The surface this binder covers is a mostly helical face of a hemerythrin-like protein from Caenispirillum. Exposed phenylalanine, methionine and tyrosine side chains lie among polar and charged neighbours, and a nearby loop adds a tryptophan.

The target sequence is: MTWRDEYSVHHATLDFDHQMLINIINQLFDAMAEKQGHEVVGRTIESLERYVQVHFAREEKVMRECNYPDFGPHAEGHREIERTVADIRSLWERAPEEVNCAEVMRFLKTWLVNHILKTDMKYAPYVEHEGRLPEVVE

The binder is a nanobody, and it starts as: QVQLVESGGGLVQAGGSLRLSCAASGSDANMELMGWYRQAPGKQRDFLAVISRGGSTNYADSVKGRFTISRDNAKNTAYLQMNSLKVEDTAVYYCAAFSSQFLKSPYWGQGTQVTVSS

The predicted pose of the binder on its target:
């Protein structure tokens, strides 16, 4: 996956989070394409699972701080994706031969692009309204 | 704990070049992803470039062909080579990074001023 400027939600930290998601998804693709083994692929899926939770927590905090009115439905969508990634990890652990790696990679790429462009972009005007906000690093 | 320190900013004439450095130090200075952003007065902090540990890069369209990001993993340092500088490149330039060990919030540097004069 490659970053495109249209993916920007006009919030530097959330944009950098999306860059990191792209990086982790590309690492998973490399691990699967290079057949790096069950344990390496499994650890990379686990890293994706943990990072998605961290990213969504930051995103939800920003949405609350800017009073985004559709926070509830957006957060529900986050829970659904978190469950899907957990199911992929679980299937890889118990029945890796049932995992179609090409389909998983197509799903993750399509999901991330659609999530950014169709879901995250809806909060961008609220964050852009705060557009002179300090970028606080914790 | 990680600290990012930018250096190499300063005053340069339009058409000139600068090379920025961002050194990571601390208990987990092995960076998974490093990047550069900039913020002009009254504007948002904008993405410029990013580089992974493996050397894969992405660039903002506004700087493609003029800016090059690189890194030295042994020194935990990222570089931004800026060529053909324009007055509109005047900004505070910030380094950002993600640690490989903990997948925590990204770290940000304090910024370095770049001023391009006509």
């Amino acid at each position: 996956m490659t970053w495109r400027d249209e993916y920007s939600v006009h919030h530097a930290t959330l944009d950098f989070d999306h860059q990191m998601l792209i990086n982790i998804i590309n690492q998973l693709f490399d691990a699967m394409a290079e057949k790096q083994g069950h344990e390496v692929v499994g650890r990379t899926i686990e890293s994706l699972e943990r990072y998605v939770q961290v990213h969504f927590a930051r995103e939800e905090k920003v949405m609350r701080e800017c009073n985004y009115p559709d926070f509830g439905p957006h957060a529900e969508g986050h829970r659904e994706i978190e469950r899907t990634v957990a199911d992929i990890r679980s299937l890889w652990e118990r029945a890796p031969e049932e995992v179609n790696c090409a389909e998983v990679m197509r799903f993750l790429k399509t999901w991330l692009v659609n999530h950014i462009l169709k879901t995250d972009m809806k909060y961008a005007p609220y964050v852009e309204h705060e557009g002179r906000l300090p970028e606080v690093v914790e | 704990q990680v600290q990012l320190v930018e250096s190499g900013g300063g005053l340069v004439q339009a058409g000139g070049s600068l090379r920025l450095s961002c050194a990571a130090s601390g208990s987990d200075a092995n960076m998974e992803l490093m990047g550069w952003y900039r913020q002009a007065p009254g504007k948002q902090r904008d993405f410029l470039a990013v580089i992974s540990r493996g050397g894969s890069t992405n660039y903002a369209d506004s700087v493609k062909g003029r800016f090059t990001i690189s890194r030295d993993n042994a020194k935990n340092t990222a570089y931004l080579q800026m060529n053909s500088l324009k007055v509109e490149d005047t900004a505070v330039y910030y380094c950002a990074a993600f640690s490989s060990q903990f997948l925590k919030s990204p770290y940000w540097g304090q910024g370095t001023q770049v001023t391009v004069s006509s």

Numbering runs sequentially along each chain. The nanobody meets the target with its framework as well as its three binding loops, CDR1, CDR2 and CDR3. Every structure and every change in binding here is computed, not measured. Each mutant is made from the running best, initially the starting design, and compared with it.

## Mutant 1: positions 35 and 58

We begin with Gly35 to Ser in CDR1 and Asn58 to Ser in CDR2. The glycine grazes the target's Phe16, and the asparagine rests against its Trp3.

This mutant is predicted to associate far less readily than the running best. No reliable bound structure emerges, so we can only guess that even a small side chain at 35 crowds the interface.

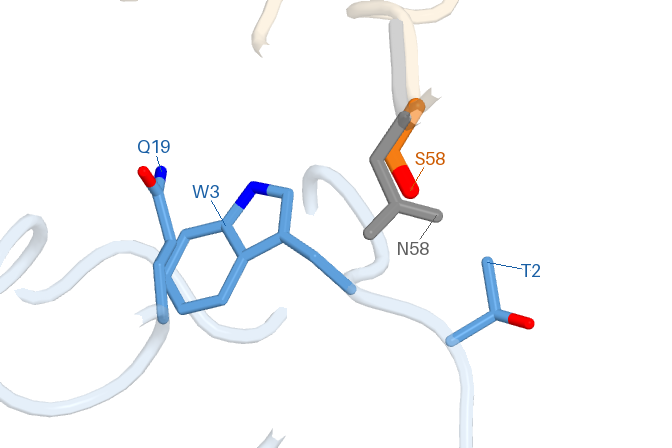
Asn58 to Ser, with the old side chain gray, the new one orange, and target Thr2, Trp3 and Gln19 blue. Only one of the repeated predictions is pictured each time, with dashes for its possible hydrogen bonds; the description keeps to bonds found in a majority of the models.

## Mutant 2: positions 32 and 33

Next come Glu32 to Ile and Leu33 to Ile, both in CDR1. The glutamate lies against target Met20 and hydrogen-bonds to Asn23 and Gln27. The leucine touches target Phe16, Gln19, Met20 and Asn23.

With this pair included, the binder is expected to underperform the running best badly. Its placement is uncertain. Lost hydrogen bonds could be responsible, as could isoleucine's branching close to the backbone.

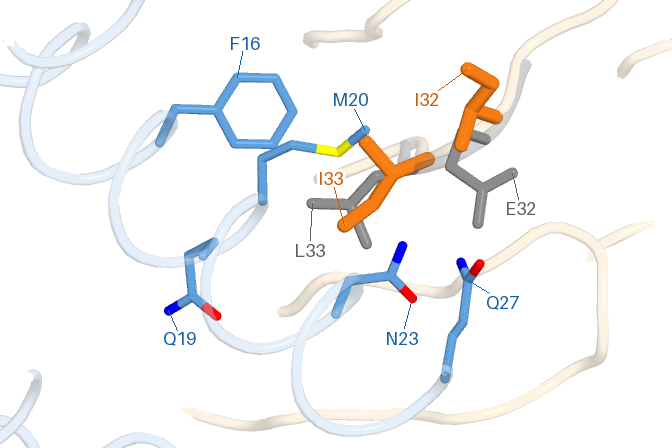
Glu32 to Ile and Leu33 to Ile, beside target Phe16, Met20, Asn23 and Gln27.

## Mutant 3: positions 32 and 98

Now take Glu32 to Arg with Phe98 to Trp. The glutamate bonds to target Asn23 and Gln27, while the phenylalanine, in CDR3, nestles among target Phe16, Asp17, Met20 and Tyr51.

The modelled binder holds the target far less firmly and finds no convincing position. Either the reversed charge or the larger ring might disrupt the fit.

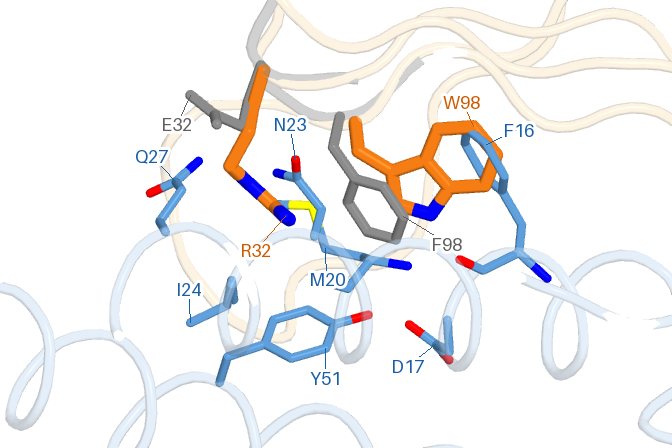
Glu32 to Arg and Phe98 to Trp, laid onto the earlier design's pose, near target Phe16, Met20, Gln27 and Tyr51.

## Mutant 4: positions 106 and 107

Here CDR3 receives Pro106 to Tyr and Tyr107 to Met. The proline sits against target Thr13 and Phe16; the original tyrosine has no lasting contact.

Following these substitutions, predicted binding is much weaker, with no dependable structure to inspect. Replacing a compact, rigid proline is a plausible cause, though the two changes are not separated.

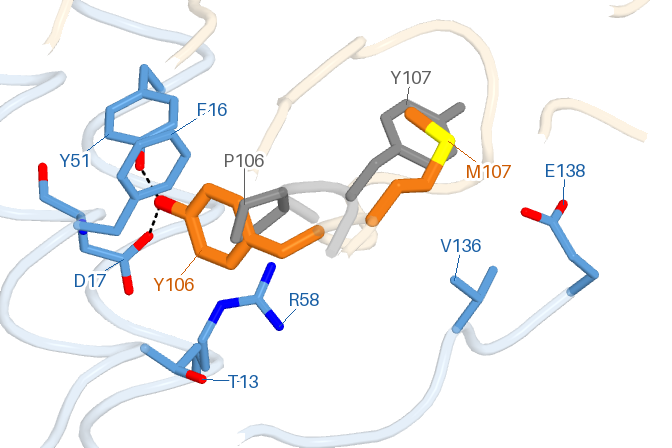
Pro106 to Tyr and Tyr107 to Met, with target Thr13, Phe16 and Arg58.

## Mutant 5: position 32

Consider Glu32 to Leu alone, at the residue that touches target Met20 and hydrogen-bonds to Asn23 and Gln27.

This substitution is expected to make binding much weaker. Leucine still touches Met20 but forms neither bond. In the framework, binder Gln44 trades its contact with target Gly131 for a bond to His10, and binder Gly42 loses its backbone bond to target Arg132. Hydrophobic contact at 32 apparently cannot replace the polar interactions.

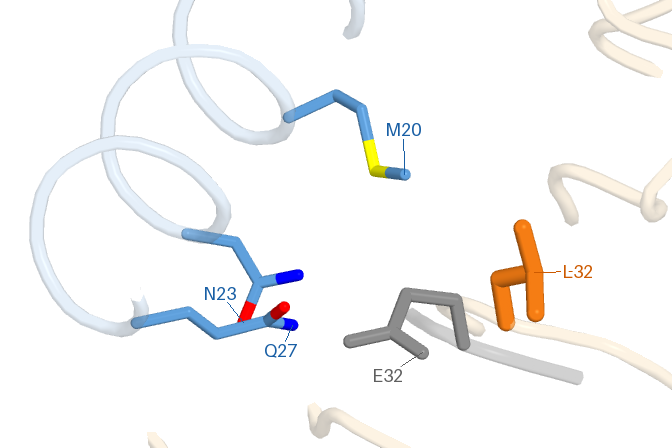
Glu32 to Leu, facing target Met20, Asn23 and Gln27.

## Mutant 6: position 104

Lys104 to Tyr changes a CDR3 residue that only brushes the target's Arg58.

The mutant is predicted to associate more readily, and it becomes the running best. The tyrosine lies against target Met20 and Tyr51, hydrogen-bonds to Ser47, and bonds through its backbone to Arg58. The binder's Gly42, Gln44 and Pro106 lose their respective contacts with target Arg132, Gly131 and Thr13. The gain may come from the new contacts, or from removing a positive charge beside an arginine.

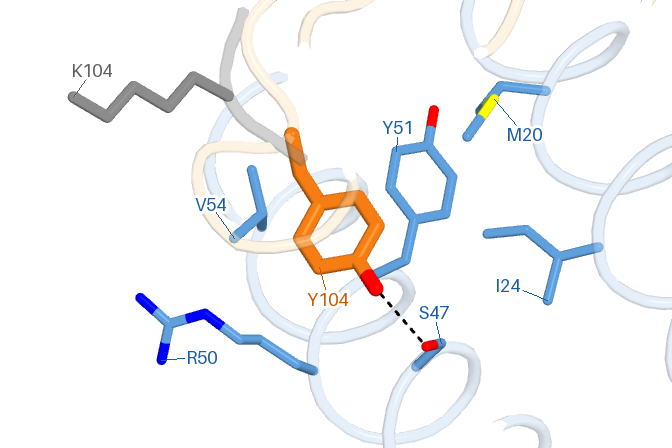
Lys104 to Tyr, among target Met20, Ser47, Arg50 and Tyr51.

## Mutant 7: positions 52 and 106

Carrying Tyr104 forward, we have Ser52 to Met in CDR2 and Pro106 to Ser. The serine at 52 just reaches target Asn23, and the proline now rests on target Phe16 and Arg58.

With both included, the binder is predicted to fall far short of the running best. Methionine settles against Asn23, but the new serine only skims target Thr13 and Phe16, and binder Trp108 loses its hydrogen bond to Thr13. Loosening this end of CDR3 may outweigh the added contact.

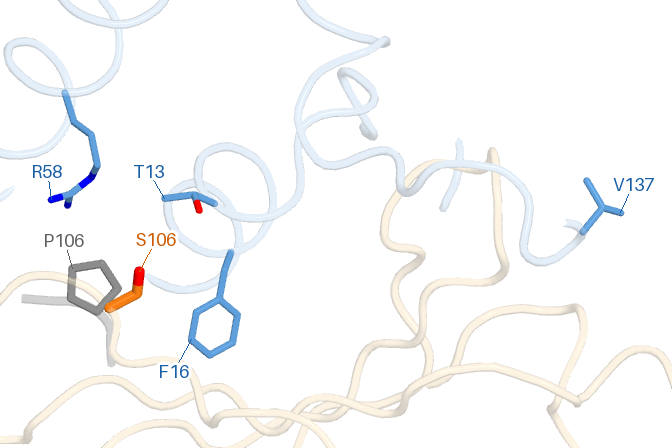
Pro106 to Ser, near target Thr13, Phe16 and Arg58.

## Mutant 8: position 107

Tyr107 to Arg puts a charge at a CDR3 position with no stable target contact.

With arginine, the modelled binder holds the target about as firmly, and the running best stays. The new side chain finds no steady partner either, which probably explains the tolerance.

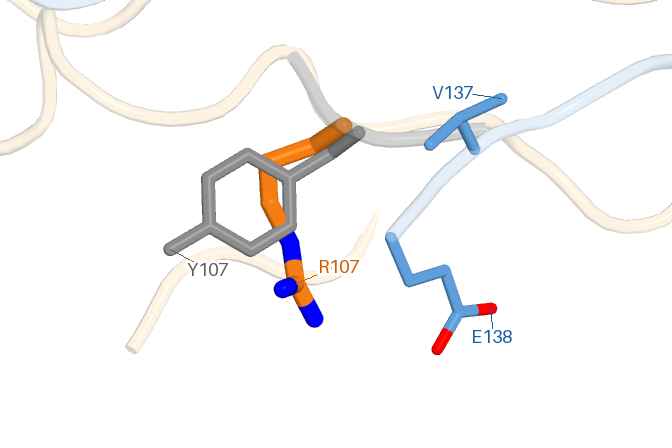
Tyr107 to Arg, with target Val137 and Glu138.

## Mutant 9: positions 98 and 101

Staying in CDR3, we pair Phe98 to Lys with Gln101 to Arg. The ring contacts target Phe16, Asp17, Met20 and Tyr51, while the glutamine has no regular partner.

Following these changes, the binder is computed to bind far more weakly and cannot be placed reliably. Putting a charged lysine into a largely hydrophobic site is the likelier cause.

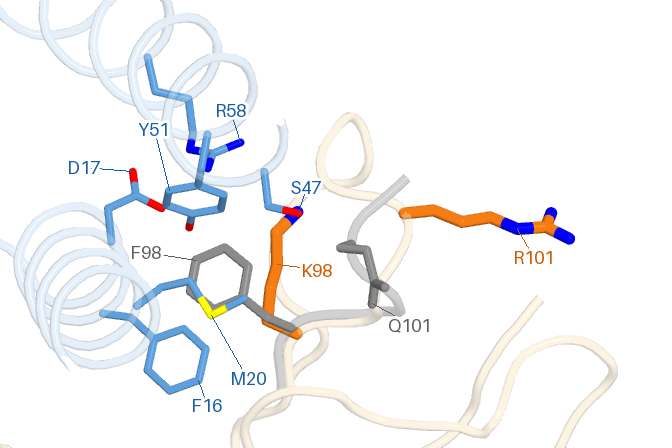
Phe98 to Lys and Gln101 to Arg, with target Phe16, Asp17, Met20 and Tyr51.

## Mutant 10: position 98

Now Phe98 to Lys comes alone, replacing the same ring among target Phe16, Asp17, Met20 and Tyr51.

Adding just this substitution is predicted to make binding much weaker, again without a trustworthy structure. So lysine is enough to do the damage. Presumably any attraction to Asp17 cannot repay the lost aromatic packing.

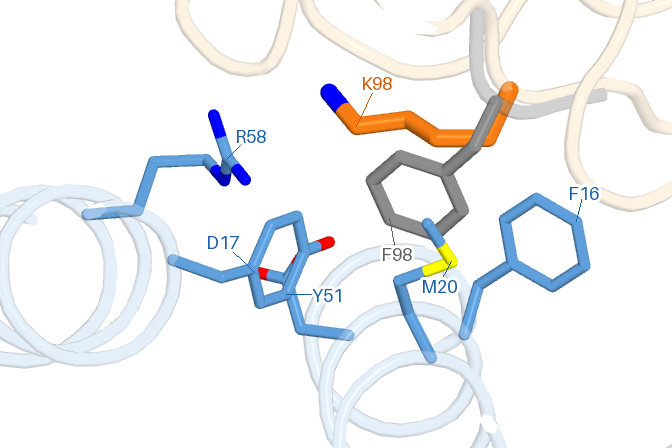
Phe98 to Lys, amid target Phe16, Asp17, Met20 and Tyr51.

## Mutant 11: position 32

Glu32 to Lys reverses a charge in CDR1. In the running best, the glutamate touches target Met20 and hydrogen-bonds to Gln27.

This mutant is expected to associate far less readily. Like leucine, lysine keeps the Met20 contact and lacks the bond. Neither side chain can accept a hydrogen bond, which suggests that glutamate's acceptor oxygens matter.

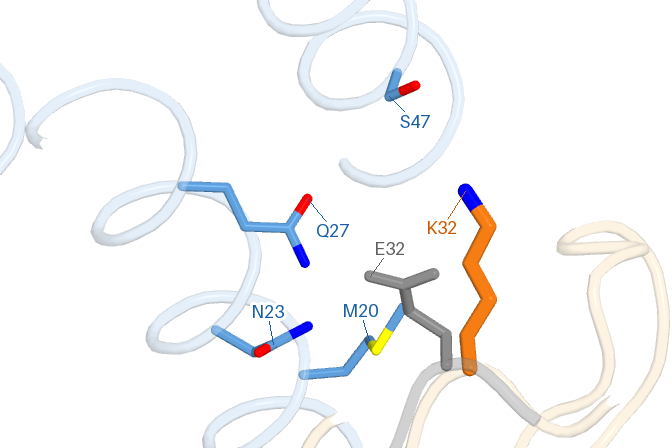
Glu32 to Lys, opposite target Met20, Asn23 and Gln27.

## Mutant 12: positions 102 and 106

Phe102 to Gly accompanies Pro106 to Ser in CDR3. The phenylalanine makes no persistent contact; the proline leans on target Phe16 and Arg58.

As long as both are included, the binder is predicted to underperform the running best. Serine keeps only Phe16, and the bond from binder Trp108 to target Thr13 disappears again. Proline may hold this stretch in shape, although glycine could also loosen the loop.

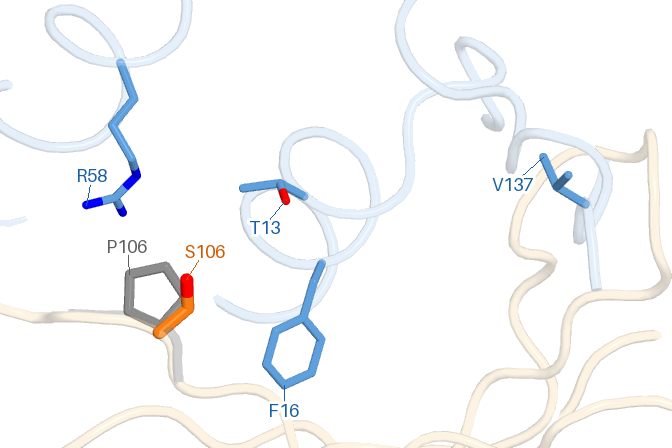
Pro106 to Ser, beside target Thr13, Phe16 and Arg58.

## Mutant 13: positions 59 and 105

Next are Tyr59 to Lys in CDR2 and Ser105 to Thr in CDR3. The old residues lightly touch target Asp5 and Arg58, respectively.

With these substitutions, the predicted hold is about as firm, and the running best is unchanged. Neither new residue keeps a steady contact, so those light touches probably contribute little.

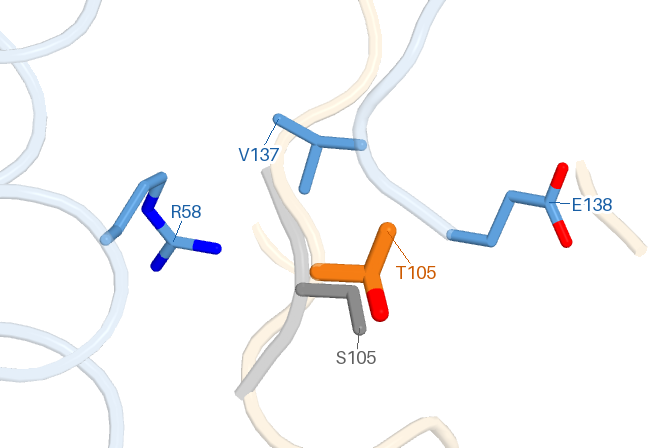
Ser105 to Thr, near target Arg58, Val137 and Glu138.

## Mutant 14: positions 32 and 104

Glu32 to Tyr comes with Tyr104 to Thr. The glutamate engages target Met20 and Gln27, and the outgoing tyrosine engages target Met20, Ser47, Tyr51 and Arg58.

Following this pair, computed binding is far weaker, and no clear arrangement emerges. Earlier results at 32 point toward the loss of glutamate, but threonine may contribute.

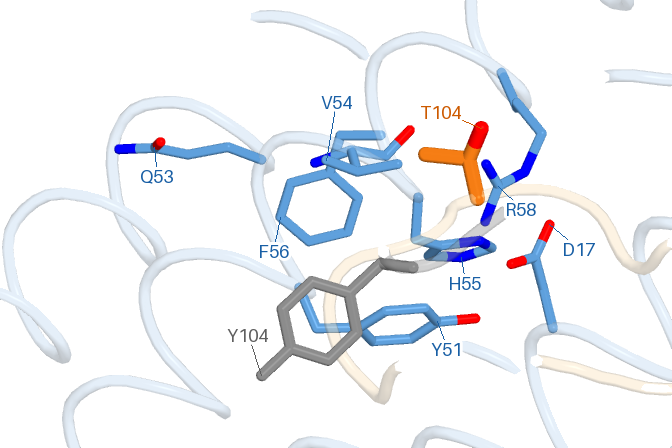
Tyr104 to Thr, laid onto the earlier design's pose, with target Tyr51, Val54 and Arg58.

## Mutant 15: position 104

Tyr104 to Leu replaces the side chain that touches target Met20 and Tyr51 and hydrogen-bonds to Ser47.

Adding leucine is expected to leave binding about the same, and Tyr104 stays in the running best. Those side-chain contacts vanish, leaving the backbone bond to target Arg58. The earlier gain may therefore owe more to removing lysine than to adding a ring.

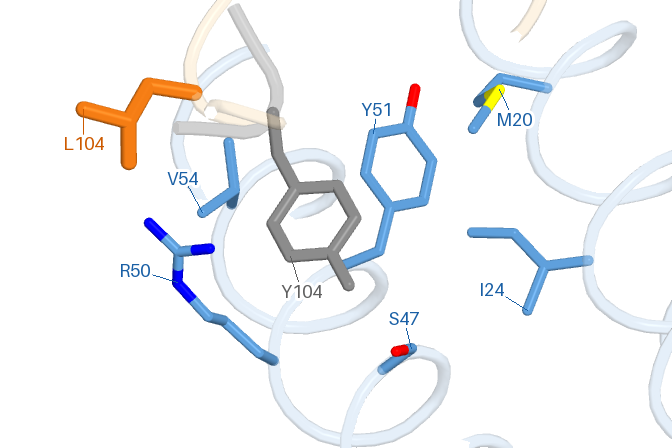
Tyr104 to Leu, with target Met20, Ser47 and Tyr51.

## Mutant 16: positions 50 and 104

Val50 to Leu in CDR2 joins Tyr104 to Gln. The valine rests on target Gln19, and the tyrosine meets target Met20, Ser47, Tyr51 and Arg58.

This mutant is predicted to associate more readily, and both substitutions enter the running best. Leucine still touches Gln19, and glutamine keeps only the backbone bond to Arg58. Binder Tyr37 gains a hydrogen bond to target Gln19, while binder Leu33 loses contact with target Asn23. The larger leucine at 50 may improve the fit around Gln19, but neither substitution is tested alone.

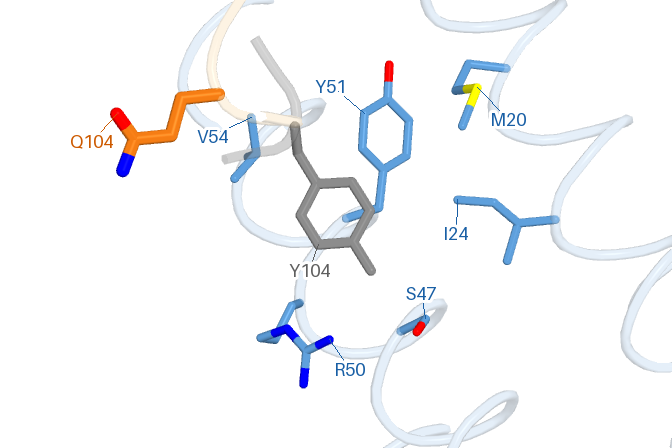
Tyr104 to Gln, near target Met20, Ser47, Tyr51 and Val54.

## Mutant 17: positions 58 and 98

On that background come Asn58 to Glu and Phe98 to Lys. The asparagine lies against target Trp3 and hydrogen-bonds to its backbone. The ring still contacts target Phe16, Asp17, Met20 and Tyr51.

With these included, the binder is expected to trail the running best by a wide margin, and its position is unresolved. Lysine at 98 could account for that, so we learn little about the glutamate.

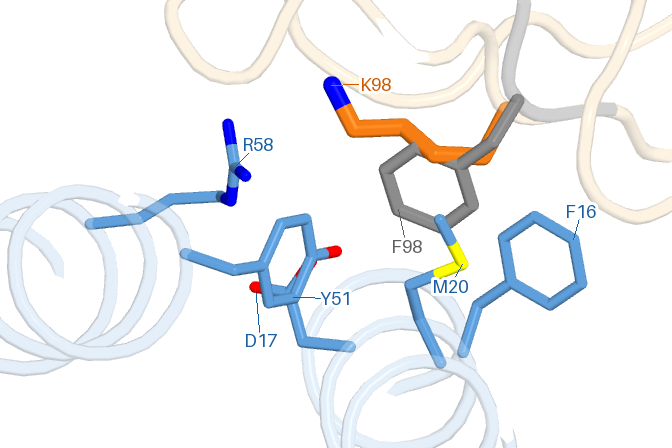
Phe98 to Lys, beside target Phe16, Asp17, Met20 and Tyr51.

## Mutant 18: positions 58 and 104

Here we have Asn58 to Ser and Gln104 to Leu. The asparagine touches and bonds to target Trp3, and the glutamine's backbone bonds to target Arg58.

The modelled binder holds the target about as firmly, so the running best stands. Serine merely grazes target Thr2 and Trp3, and leucine brushes target Val54 and Arg58. Both hydrogen bonds seem dispensable, which also casts suspicion on Gly35 to Ser in the first mutant.

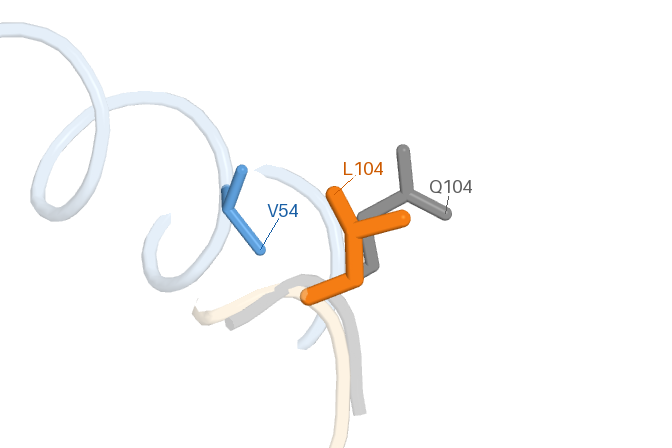
Gln104 to Leu, next to target Val54.

## What this target wants

The best design overall is mutant 16: QVQLVESGGGLVQAGGSLRLSCAASGSDANMELMGWYRQAPGKQRDFLALISRGGSTNYADSVKGRFTISRDNAKNTAYLQMNSLKVEDTAVYYCAAFSSQFLQSPYWGQGTQVTVSS

It differs from the start by Val50 to Leu and Lys104 to Gln, and it is predicted to bind more strongly.

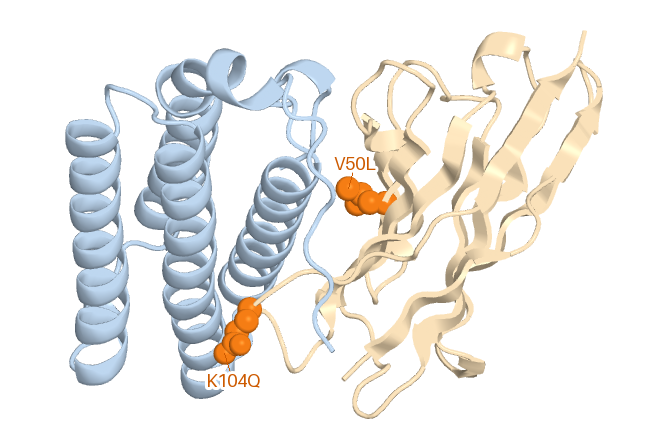
The whole final complex, with the target pale blue, the binder pale orange, and the Val50 to Leu and Lys104 to Gln side chains as orange spheres.

The predictions favor a hydrophobic cover for the target's Phe16 and Met20. Binder Leu33 and Phe98 touch both, while Tyr37, Ala96 and Pro106 close in around the target's phenylalanine. The framework extends this surface, with Phe47 on target Trp3 and Gln19, and Arg45 and Trp108 on target Ala12.

The clearest preferences on the binder are phenylalanine at 98 and glutamate at 32, where it can accept a hydrogen bond from target Gln27. Proline at 106 and leucine at 50 also look favorable, though that evidence comes from paired substitutions. Position 104 accommodates uncharged residues as different as tyrosine, leucine and glutamine, and positions 58, 59, 105 and 107 tolerate some change.

The predictions argue against lysine at 32, 98 or 104, and against trading the glutamate for a purely hydrophobic side chain. They favor keeping the central packing and its neighbouring hydrogen bond intact, and seeking gains around the edges.